# Mutating a nanobody against a PIN domain-containing protein

The target is a bacterial PIN domain-containing protein.

Target sequence: MRLLLDSHAALWWLSDPEKLSDEARLAIASIENEVYLSSASLWEIHLKAGKGKLNIPPSLIDALSEQEIDELKITWKHTERTRTLPLIHLDPFDRLLIAQAQEEGLTLVTRDELIQQYKVPTIKA

Starting nanobody binder, numbered sequentially rather than by an antibody scheme: QLQLVESGGGLVQAGGSLRLSCTASGFIFLMGWFRQGPGKEREFVASIYWLLGKTNYADSVKGRFTISRDNAKNTLYLQMNSLKSEDTAVYYCAAARRQSYLSYSDEEAYSYWGKGTRVTVSS

Predicted complex (target, then binder):
């Protein structure tokens, strides 16, 4: 499988993996699976840290690299696809993740129940 | 690779305190302490996820032991207070560089092990 983590799933994997479901932990740990984190998710994390909502150490990117979590860059096709998404979820970060997963054929690892209403494969985080 | 060096063991009276140290050479994802008492199997004591410092404790040591880390020195500590004779054991430092699906309390989650330091609690 090719997995796309949302920001919460990534943070839990790196710092508190017992908060993840057993299914998510097994999927992310499997050597047969590719694991991605969107540049949008890293931006979301840093934005929340700048507002004081998260305490993020400077070693976050090194931790992602050590766990072999690859960057998923944002493309114009990804942003274009967000325009036609049903207005079920209104958060721009989540809408971009859905569009990226649809465009790239990825499975989203998320706990967000609104995302599960879209035509995108999900694993409950 | 990752090398671990423990120190701080010794003889202490019941009710006393000791502080164990373990210095690591390399990247750490998860680090912890296990112990093996005379004639017993090795058991989990405490661990810490390195990035944000989330701690985990065995029920038998909660409230008496405190695990901590110093990122700058790449060093793990175990502060042991209110020691009991049942705490007598060889204490092993253990570490993982990468997350697995295994629990922090599972010895197999840890790929690197120290040689151990002996703690003896006299009555």
């Amino acid at each position: 499988m090719r997995l796309l983590l949302d920001s919460h799933a990534a943070l839990w994997w790196l710092s508190d993996p017992e908060k993840l479901s057993d299914e998510a932990r097994l999927a992310i740990a499997s050597i047969e699976n590719e694991v991605y984190l969107s540049s949008a998710s890293l931006w979301e994390i840093h934005l929340k840290a700048g507002k004081g909502k998260l305490n993020i150490p400077p070693s976050l990117i090194d931790a992602l690299s050590e766990q072999e979590i690859d960057e998923l860059k944002i493309t114009w096709k990804h942003t274009e696809r967000t325009r036609t998404l049903p207005l079920i979820h209104l958060d721009p970060f989540d809408r971009l993740l859905i569009a990226q997963a649809q465009e790239e054929g990825l499975t989203l690892v998320t706990r967000d129940e609104l995302i599960q209403q879209y035509k995108v494969p999900t694993i409950k985080a | 690779q990752l090398q671990l060096v423990e120190s701080g063991g010794g003889l202490v009276q019941a009710g006393g305190s000791l502080r164990l140290s373990c210095t690591a050479s390399g990247f750490i994802f998860l680090m912890g302490w296990f112990r093996q008492g005379p004639g017993k199997e090795r058991e989990f004591v405490a661990s810490i996820y390195w990035l944000l410092g989330k701690t985990n404790y065995a029920d038998s040591v909660k409230g008496r032991f405190t695990i901590s880390r110093d990122n700058a020195k790449n060093t793990l500590y175990l502060q042991m207070n209110s020691l009991k004779s049942e705490d007598t054991a060889v204490y092993y430092c253990a570490a993982a560089r990468r997350q697995s699906y295994l629990s922090y309390s599972d010895e197999e989650a840890y790929s690197y092990w120290g040689k151990g330091t002996r703690v003896t609690v006299s009555s």

All structures and binding changes here are a computer model's predictions, not measurements.

## Mutant 1

Binder Leu52 rests on target Ser15 and Pro57, Arg98 forms a salt bridge with target Glu68, and Ser100 grazes target Trp13 and Ala29. What does p.Leu52Thr + p.Arg98Tyr + p.Ser100Met do?

It is predicted to be strongly deleterious. The model cannot place this mutant reliably, so its contacts are unknown. Losing a charge pair and some hydrophobic surface may both contribute.

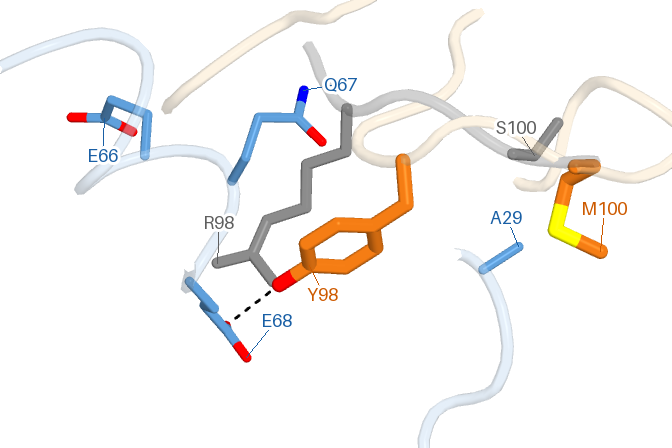
The p.Arg98Tyr + p.Ser100Met sites with target Ala29, Glu66, Gln67 and Glu68; old side chains are gray, new ones orange and target residues blue. Each close-up shows one of several predicted models, with close polar atoms joined by dashes; the text counts only contacts that most of the models share.

## Mutant 2

Binder Leu51 touches target Leu14 and Pro57, while Arg97 pairs with target Glu66 and makes a backbone hydrogen bond to target Gln67. How does p.Leu51Tyr + p.Arg97Ile fare?

It comes out far behind the starting design in the prediction, with no dependable binding geometry. Tyrosine may crowd its site, or isoleucine may suit the acidic surroundings poorly.

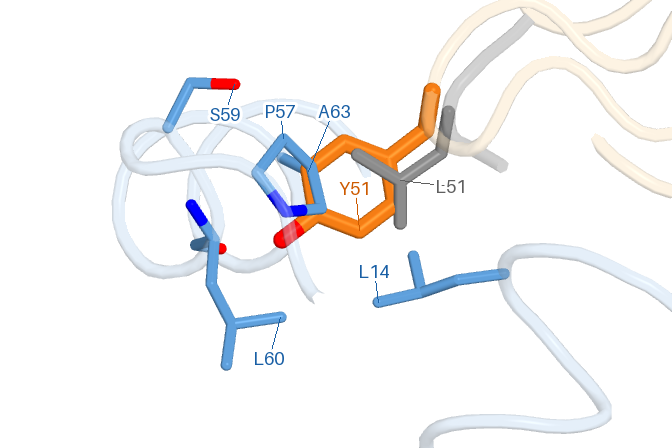
The p.Leu51Tyr site with target Leu14, Pro57 and Ala63.

## Mutant 3

Binder Ser103 only brushes target Arg25. What follows from p.Ser103Asn?

The mutation is predicted to be neutral, so the starting design remains the current lead. Asn103 finds no lasting partner, and binder Tyr101 loses its backbone hydrogen bond to target Arg25, suggesting that neither contact matters much.

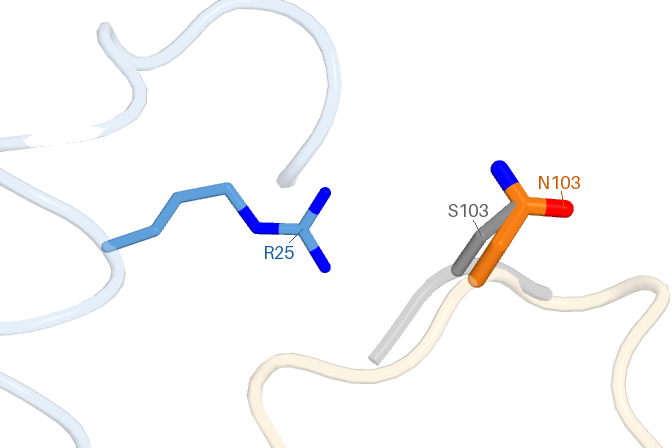
The p.Ser103Asn site with target Arg25.

## Mutant 4

Binder Phe29 meets target Leu14, and Tyr49 lies against target Ser15, Pro17 and Glu18, hydrogen-bonding to the last. What about p.Phe29Asn + p.Tyr49Gly?

By the model, this mutant is less likely to bind, and its placement is uncertain. Removing both rings probably costs packing, though neither mutation can be singled out.

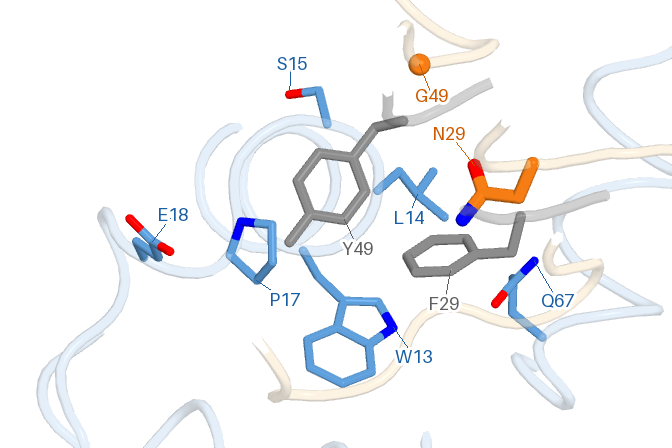
The p.Phe29Asn + p.Tyr49Gly sites with target Leu14, Ser15, Pro17 and Glu18.

## Mutant 5

Binder Leu52 contacts target Ser15 and Pro57; Gln99 contacts target Trp13 and Pro17, with a backbone hydrogen bond to target Gln67. How does p.Leu52Phe + p.Gln99Leu compare?

It comes out far ahead in the prediction and becomes the current lead. Phe52 additionally reaches target Leu14 and Ile56. Leu99 keeps the old partners except target Pro17, and binder Phe29 gains target Gln67. Better hydrophobic burial is a plausible reason, from either mutation or both.

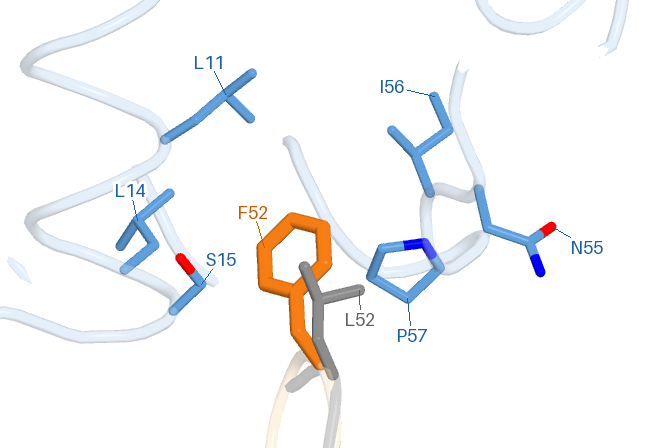
The p.Leu52Phe site with target Leu14, Ser15, Ile56 and Pro57.

## Mutant 6

Binder Arg97 bonds with target Glu66 and Gln67, while Ser103 skims target Glu18 and Arg25. What does p.Arg97Lys + p.Ser103Asn do?

The prediction is about level, and the current lead stays. Lys97 retains only a faint contact with target Gln67, and Asn103 sits much as serine did. The salt bridge to target Glu66 therefore seems dispensable.

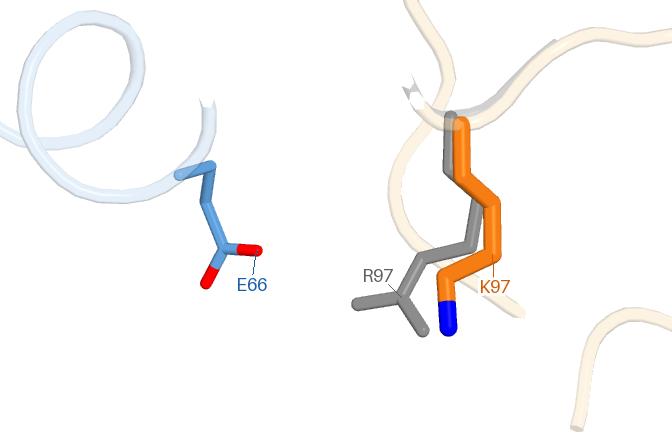
The p.Arg97Lys site with target Glu66.

## Mutant 7

Binder Phe27 lies against target Ala63 and Glu66. What is the effect of p.Phe27Lys?

This mutation is predicted to be beneficial and is carried forward. Lys27 touches only target Glu66. Its positive charge may suit this acidic helix, but no salt bridge appears, so the contacts alone do not explain the gain.

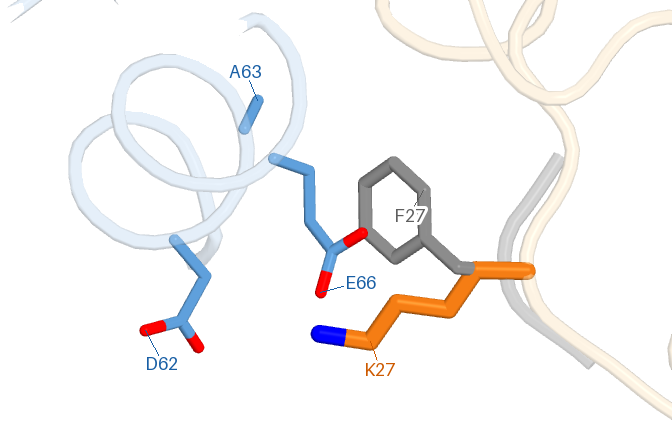
The p.Phe27Lys site with target Asp62, Ala63 and Glu66.

## Mutant 8

Binder Lys27 touches target Glu66, Arg98 pairs with target Glu68, and Ser111 has no regular target partner. How does p.Lys27Phe + p.Arg98Lys + p.Ser111Asn fare?

It falls behind the current lead in the prediction. Phe27 still meets target Glu66, Lys98 keeps the salt bridge and adds target Gln67, and Asn111 stays unengaged. Binder Leu99 loses a contact with target Leu14. Undoing the previous gain at position 27 may be responsible.

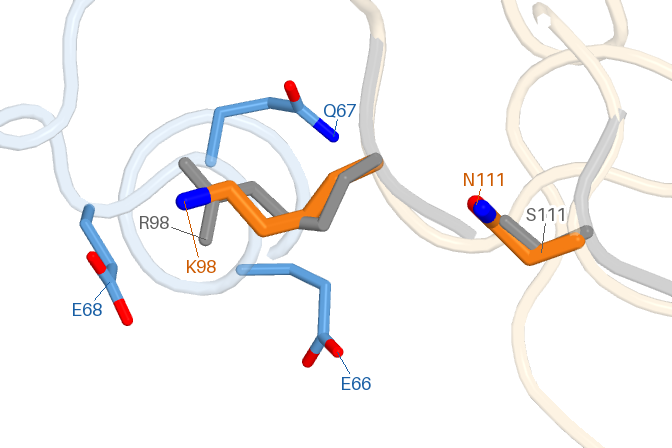
The p.Arg98Lys + p.Ser111Asn sites with target Glu66, Gln67 and Glu68.

## Mutant 9

Binder Arg98 both leans on target Glu68 and pairs with its charge. What does p.Arg98Lys do alone?

It is predicted to be neutral and is not kept. Lys98 preserves the salt bridge, so either positive side chain seems adequate. This points to the other mutations as the cause of mutant 8's decline.

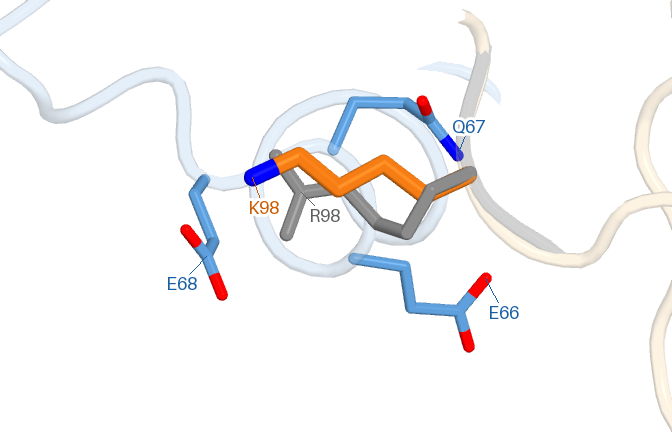
The p.Arg98Lys site with target Glu66, Gln67 and Glu68.

## Mutant 10

Binder Lys27 meets target Glu66, and Phe52 covers target Leu14, Ser15, Ile56 and Pro57. What about p.Lys27Phe + p.Phe52Asn?

Binding becomes far less likely, by the model. Phe27 regains target Ala63, but Asn52 holds only target Ser15, hydrogen-bonding to its backbone. The binder shifts, Arg98 loses its packing against target Glu68, and Leu99 lets go of target Gln67. A small polar group probably cannot replace the ring at 52, though position 27 may contribute.

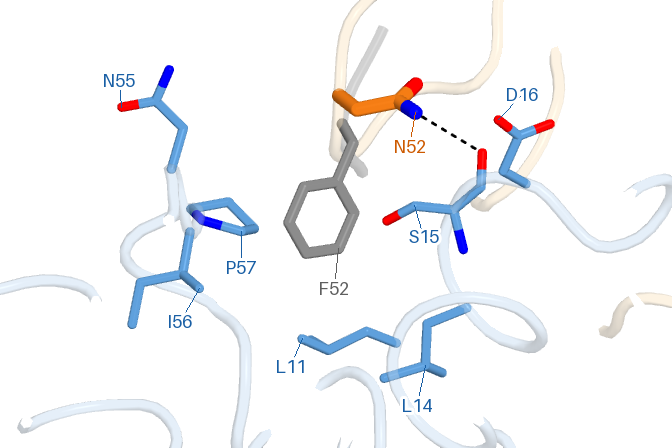
The p.Phe52Asn site with target Leu14, Ser15, Ile56 and Pro57.

## Mutant 11

Binder Lys27 touches target Glu66, Phe29 now rests on target Ala63, Glu66 and Gln67, and Ser103 grazes target Glu18 and Arg25. How does p.Lys27Phe + p.Phe29Ala + p.Ser103Pro compare?

The prediction puts it ahead, making it the current lead. Phe27 contacts target Ala63 and Glu66, while Ala29 and Pro103 just brush target Gln67 and Glu18, respectively. Binder Leu51 gains target Ser59 and Tyr104 gains a backbone hydrogen bond to target Glu18, although Leu99 loses packing against target Leu14 and Gln67. A smaller residue at 29 or a stiffer loop at 103 may improve the seating; neither is tested alone.

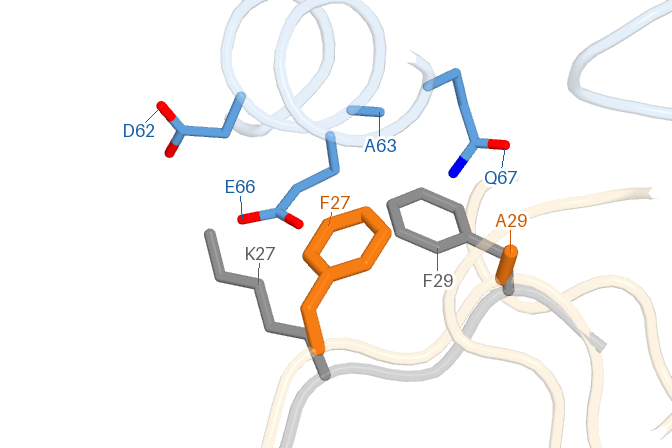
The p.Lys27Phe + p.Phe29Ala sites with target Ala63, Glu66 and Gln67.

## Mutant 12

Binder Phe52 now sits among target Leu11, Leu14, Ser15 and Pro57. What follows from p.Phe52Asp?

A strongly deleterious effect is predicted, and no trustworthy arrangement of the complex emerges. This single mutation suggests that the mostly hydrophobic patch accommodates a short, charged side chain poorly.

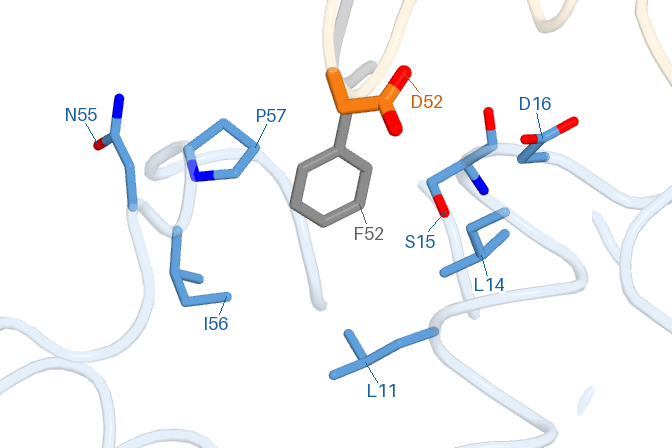
The p.Phe52Asp site, overlaid on the earlier design's pose, with target Leu11, Leu14, Ser15 and Pro57.

## Mutant 13

Binder Phe27 contacts target Ala63 and Glu66, and Phe52 contacts target Leu11, Leu14, Ser15 and Pro57. What does p.Phe27Tyr + p.Phe52Ile do?

The mutant is less likely to bind, by the model. Tyr27 keeps the same partners, but Ile52 reaches only target Ser15. Binder Leu51 and Tyr104 lose their gains from mutant 11, while Leu99 recovers its lost packing. Position 52 may need a ring's reach as well as hydrophobicity, though Tyr27 could share the blame.

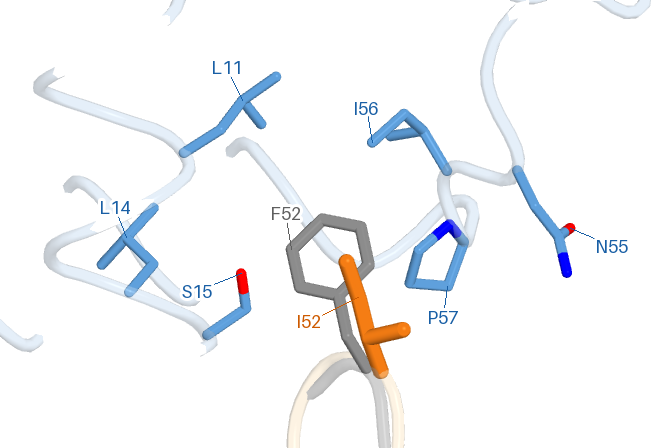
The p.Phe52Ile site with target Leu11, Leu14, Ser15 and Pro57.

## Mutant 14

Binder Tyr49 engages target Ser15, Pro17 and Glu18, and Leu51 lies among target Leu14, Pro57, Ser59 and Ala63. How does p.Tyr49Gly + p.Leu51Phe fare?

It comes out behind in the prediction. Gly49 makes no lasting contact, and Phe51 meets target Leu14, Ala63 and Gln67. Despite some new contacts elsewhere, binder Phe27 loses target Ala63 and Tyr104 loses target Glu18. Both mutants carrying Gly49 decline, which implicates the missing tyrosine without isolating it.

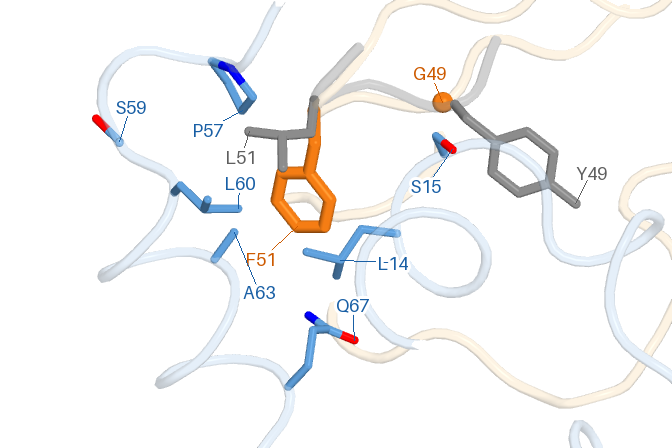
The p.Tyr49Gly + p.Leu51Phe sites with target Leu14, Ser15, Pro57, Ala63 and Gln67.

## Mutant 15

Binder Leu99 rests on target Trp13 and makes a backbone hydrogen bond to target Gln67. What is the effect of p.Leu99Val?

The mutation is predicted to be deleterious. Val99 keeps both interactions and adds target Pro17, so the contacts leave the decline unexplained.

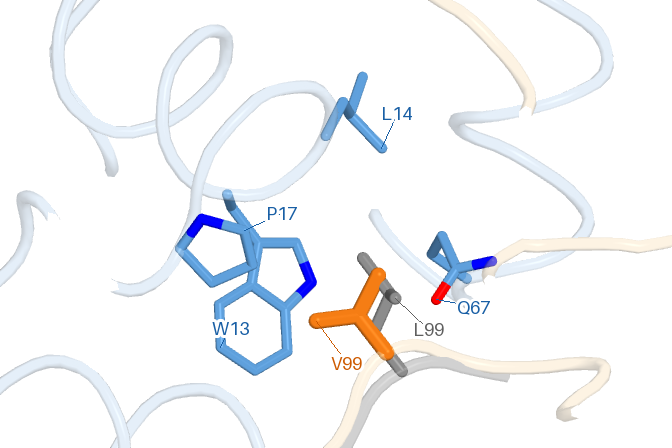
The p.Leu99Val site with target Trp13, Pro17 and Gln67.

## Mutant 16

Binder Ala29 skims target Gln67, while Lys54 and Arg98 form salt bridges with target Asp16 and Glu68, respectively. What about p.Ala29Thr + p.Lys54Arg + p.Arg98Tyr?

The prediction puts it far behind the current lead. Thr29 sits much like alanine, and binder Leu99 gains target Leu14. Arg54 keeps its salt bridge but approaches the positive target Lys19, while Tyr98 trades its charge pair for packing against target Glu66. Repulsion and the lost salt bridge may both contribute.

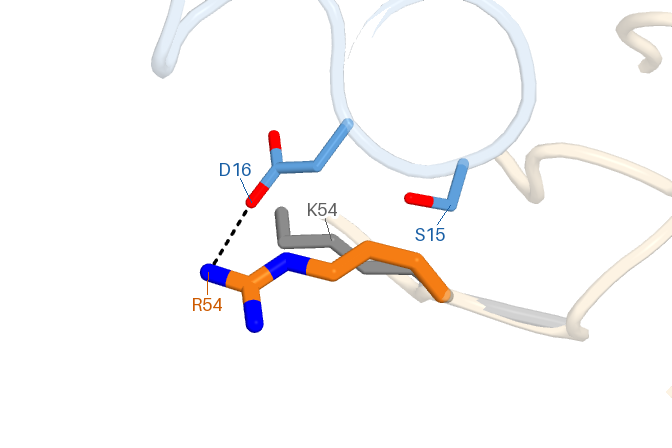
The p.Lys54Arg site with target Ser15 and Asp16.

## What this target wants from a binder

The best design is mutant 11, which by the model is far more likely to bind than the starting nanobody and has a confidently predicted interface. It carries p.Phe29Ala + p.Leu52Phe + p.Gln99Leu + p.Ser103Pro.

Final sequence: QLQLVESGGGLVQAGGSLRLSCTASGFIALMGWFRQGPGKEREFVASIYWLFGKTNYADSVKGRFTISRDNAKNTLYLQMNSLKSEDTAVYYCAAARRLSYLPYSDEEAYSYWGKGTRVTVSS

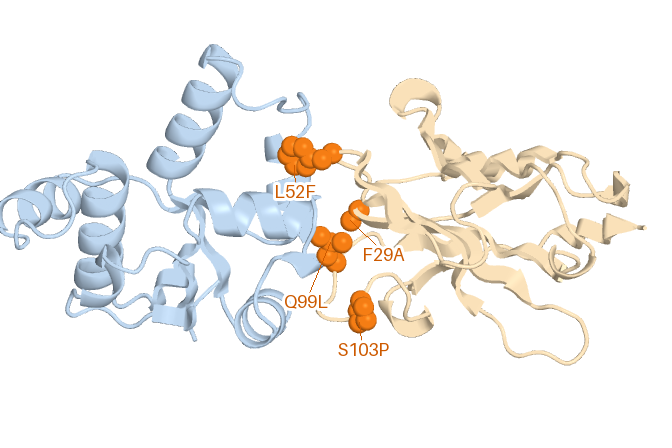
The final complex, with the target pale blue, the binder pale orange and side chains that differ from the start as orange spheres.

The predictions favor a hydrophobic center, with binder Phe52 against target Leu11, Leu14 and Pro57, and leucine rather than valine at 99 against target Trp13. Combined mutations also support keeping binder Tyr49 and Leu51.

Around that center, they favor positive side chains facing acids: binder Lys54 at target Asp16, and arginine or lysine at 98 for target Glu68. Binder position 97 also accepts either. Position 27 seems to depend on context: lysine is favored beside binder Phe29, yet phenylalanine serves alongside Ala29 and Pro103.

In the binder, the predictions argue most clearly against small polar or acidic residues at 52. Ile52, Gly49, Ile97, Tyr98 and aromatic residues at 51 also look worth avoiding, although each appears only with other mutations.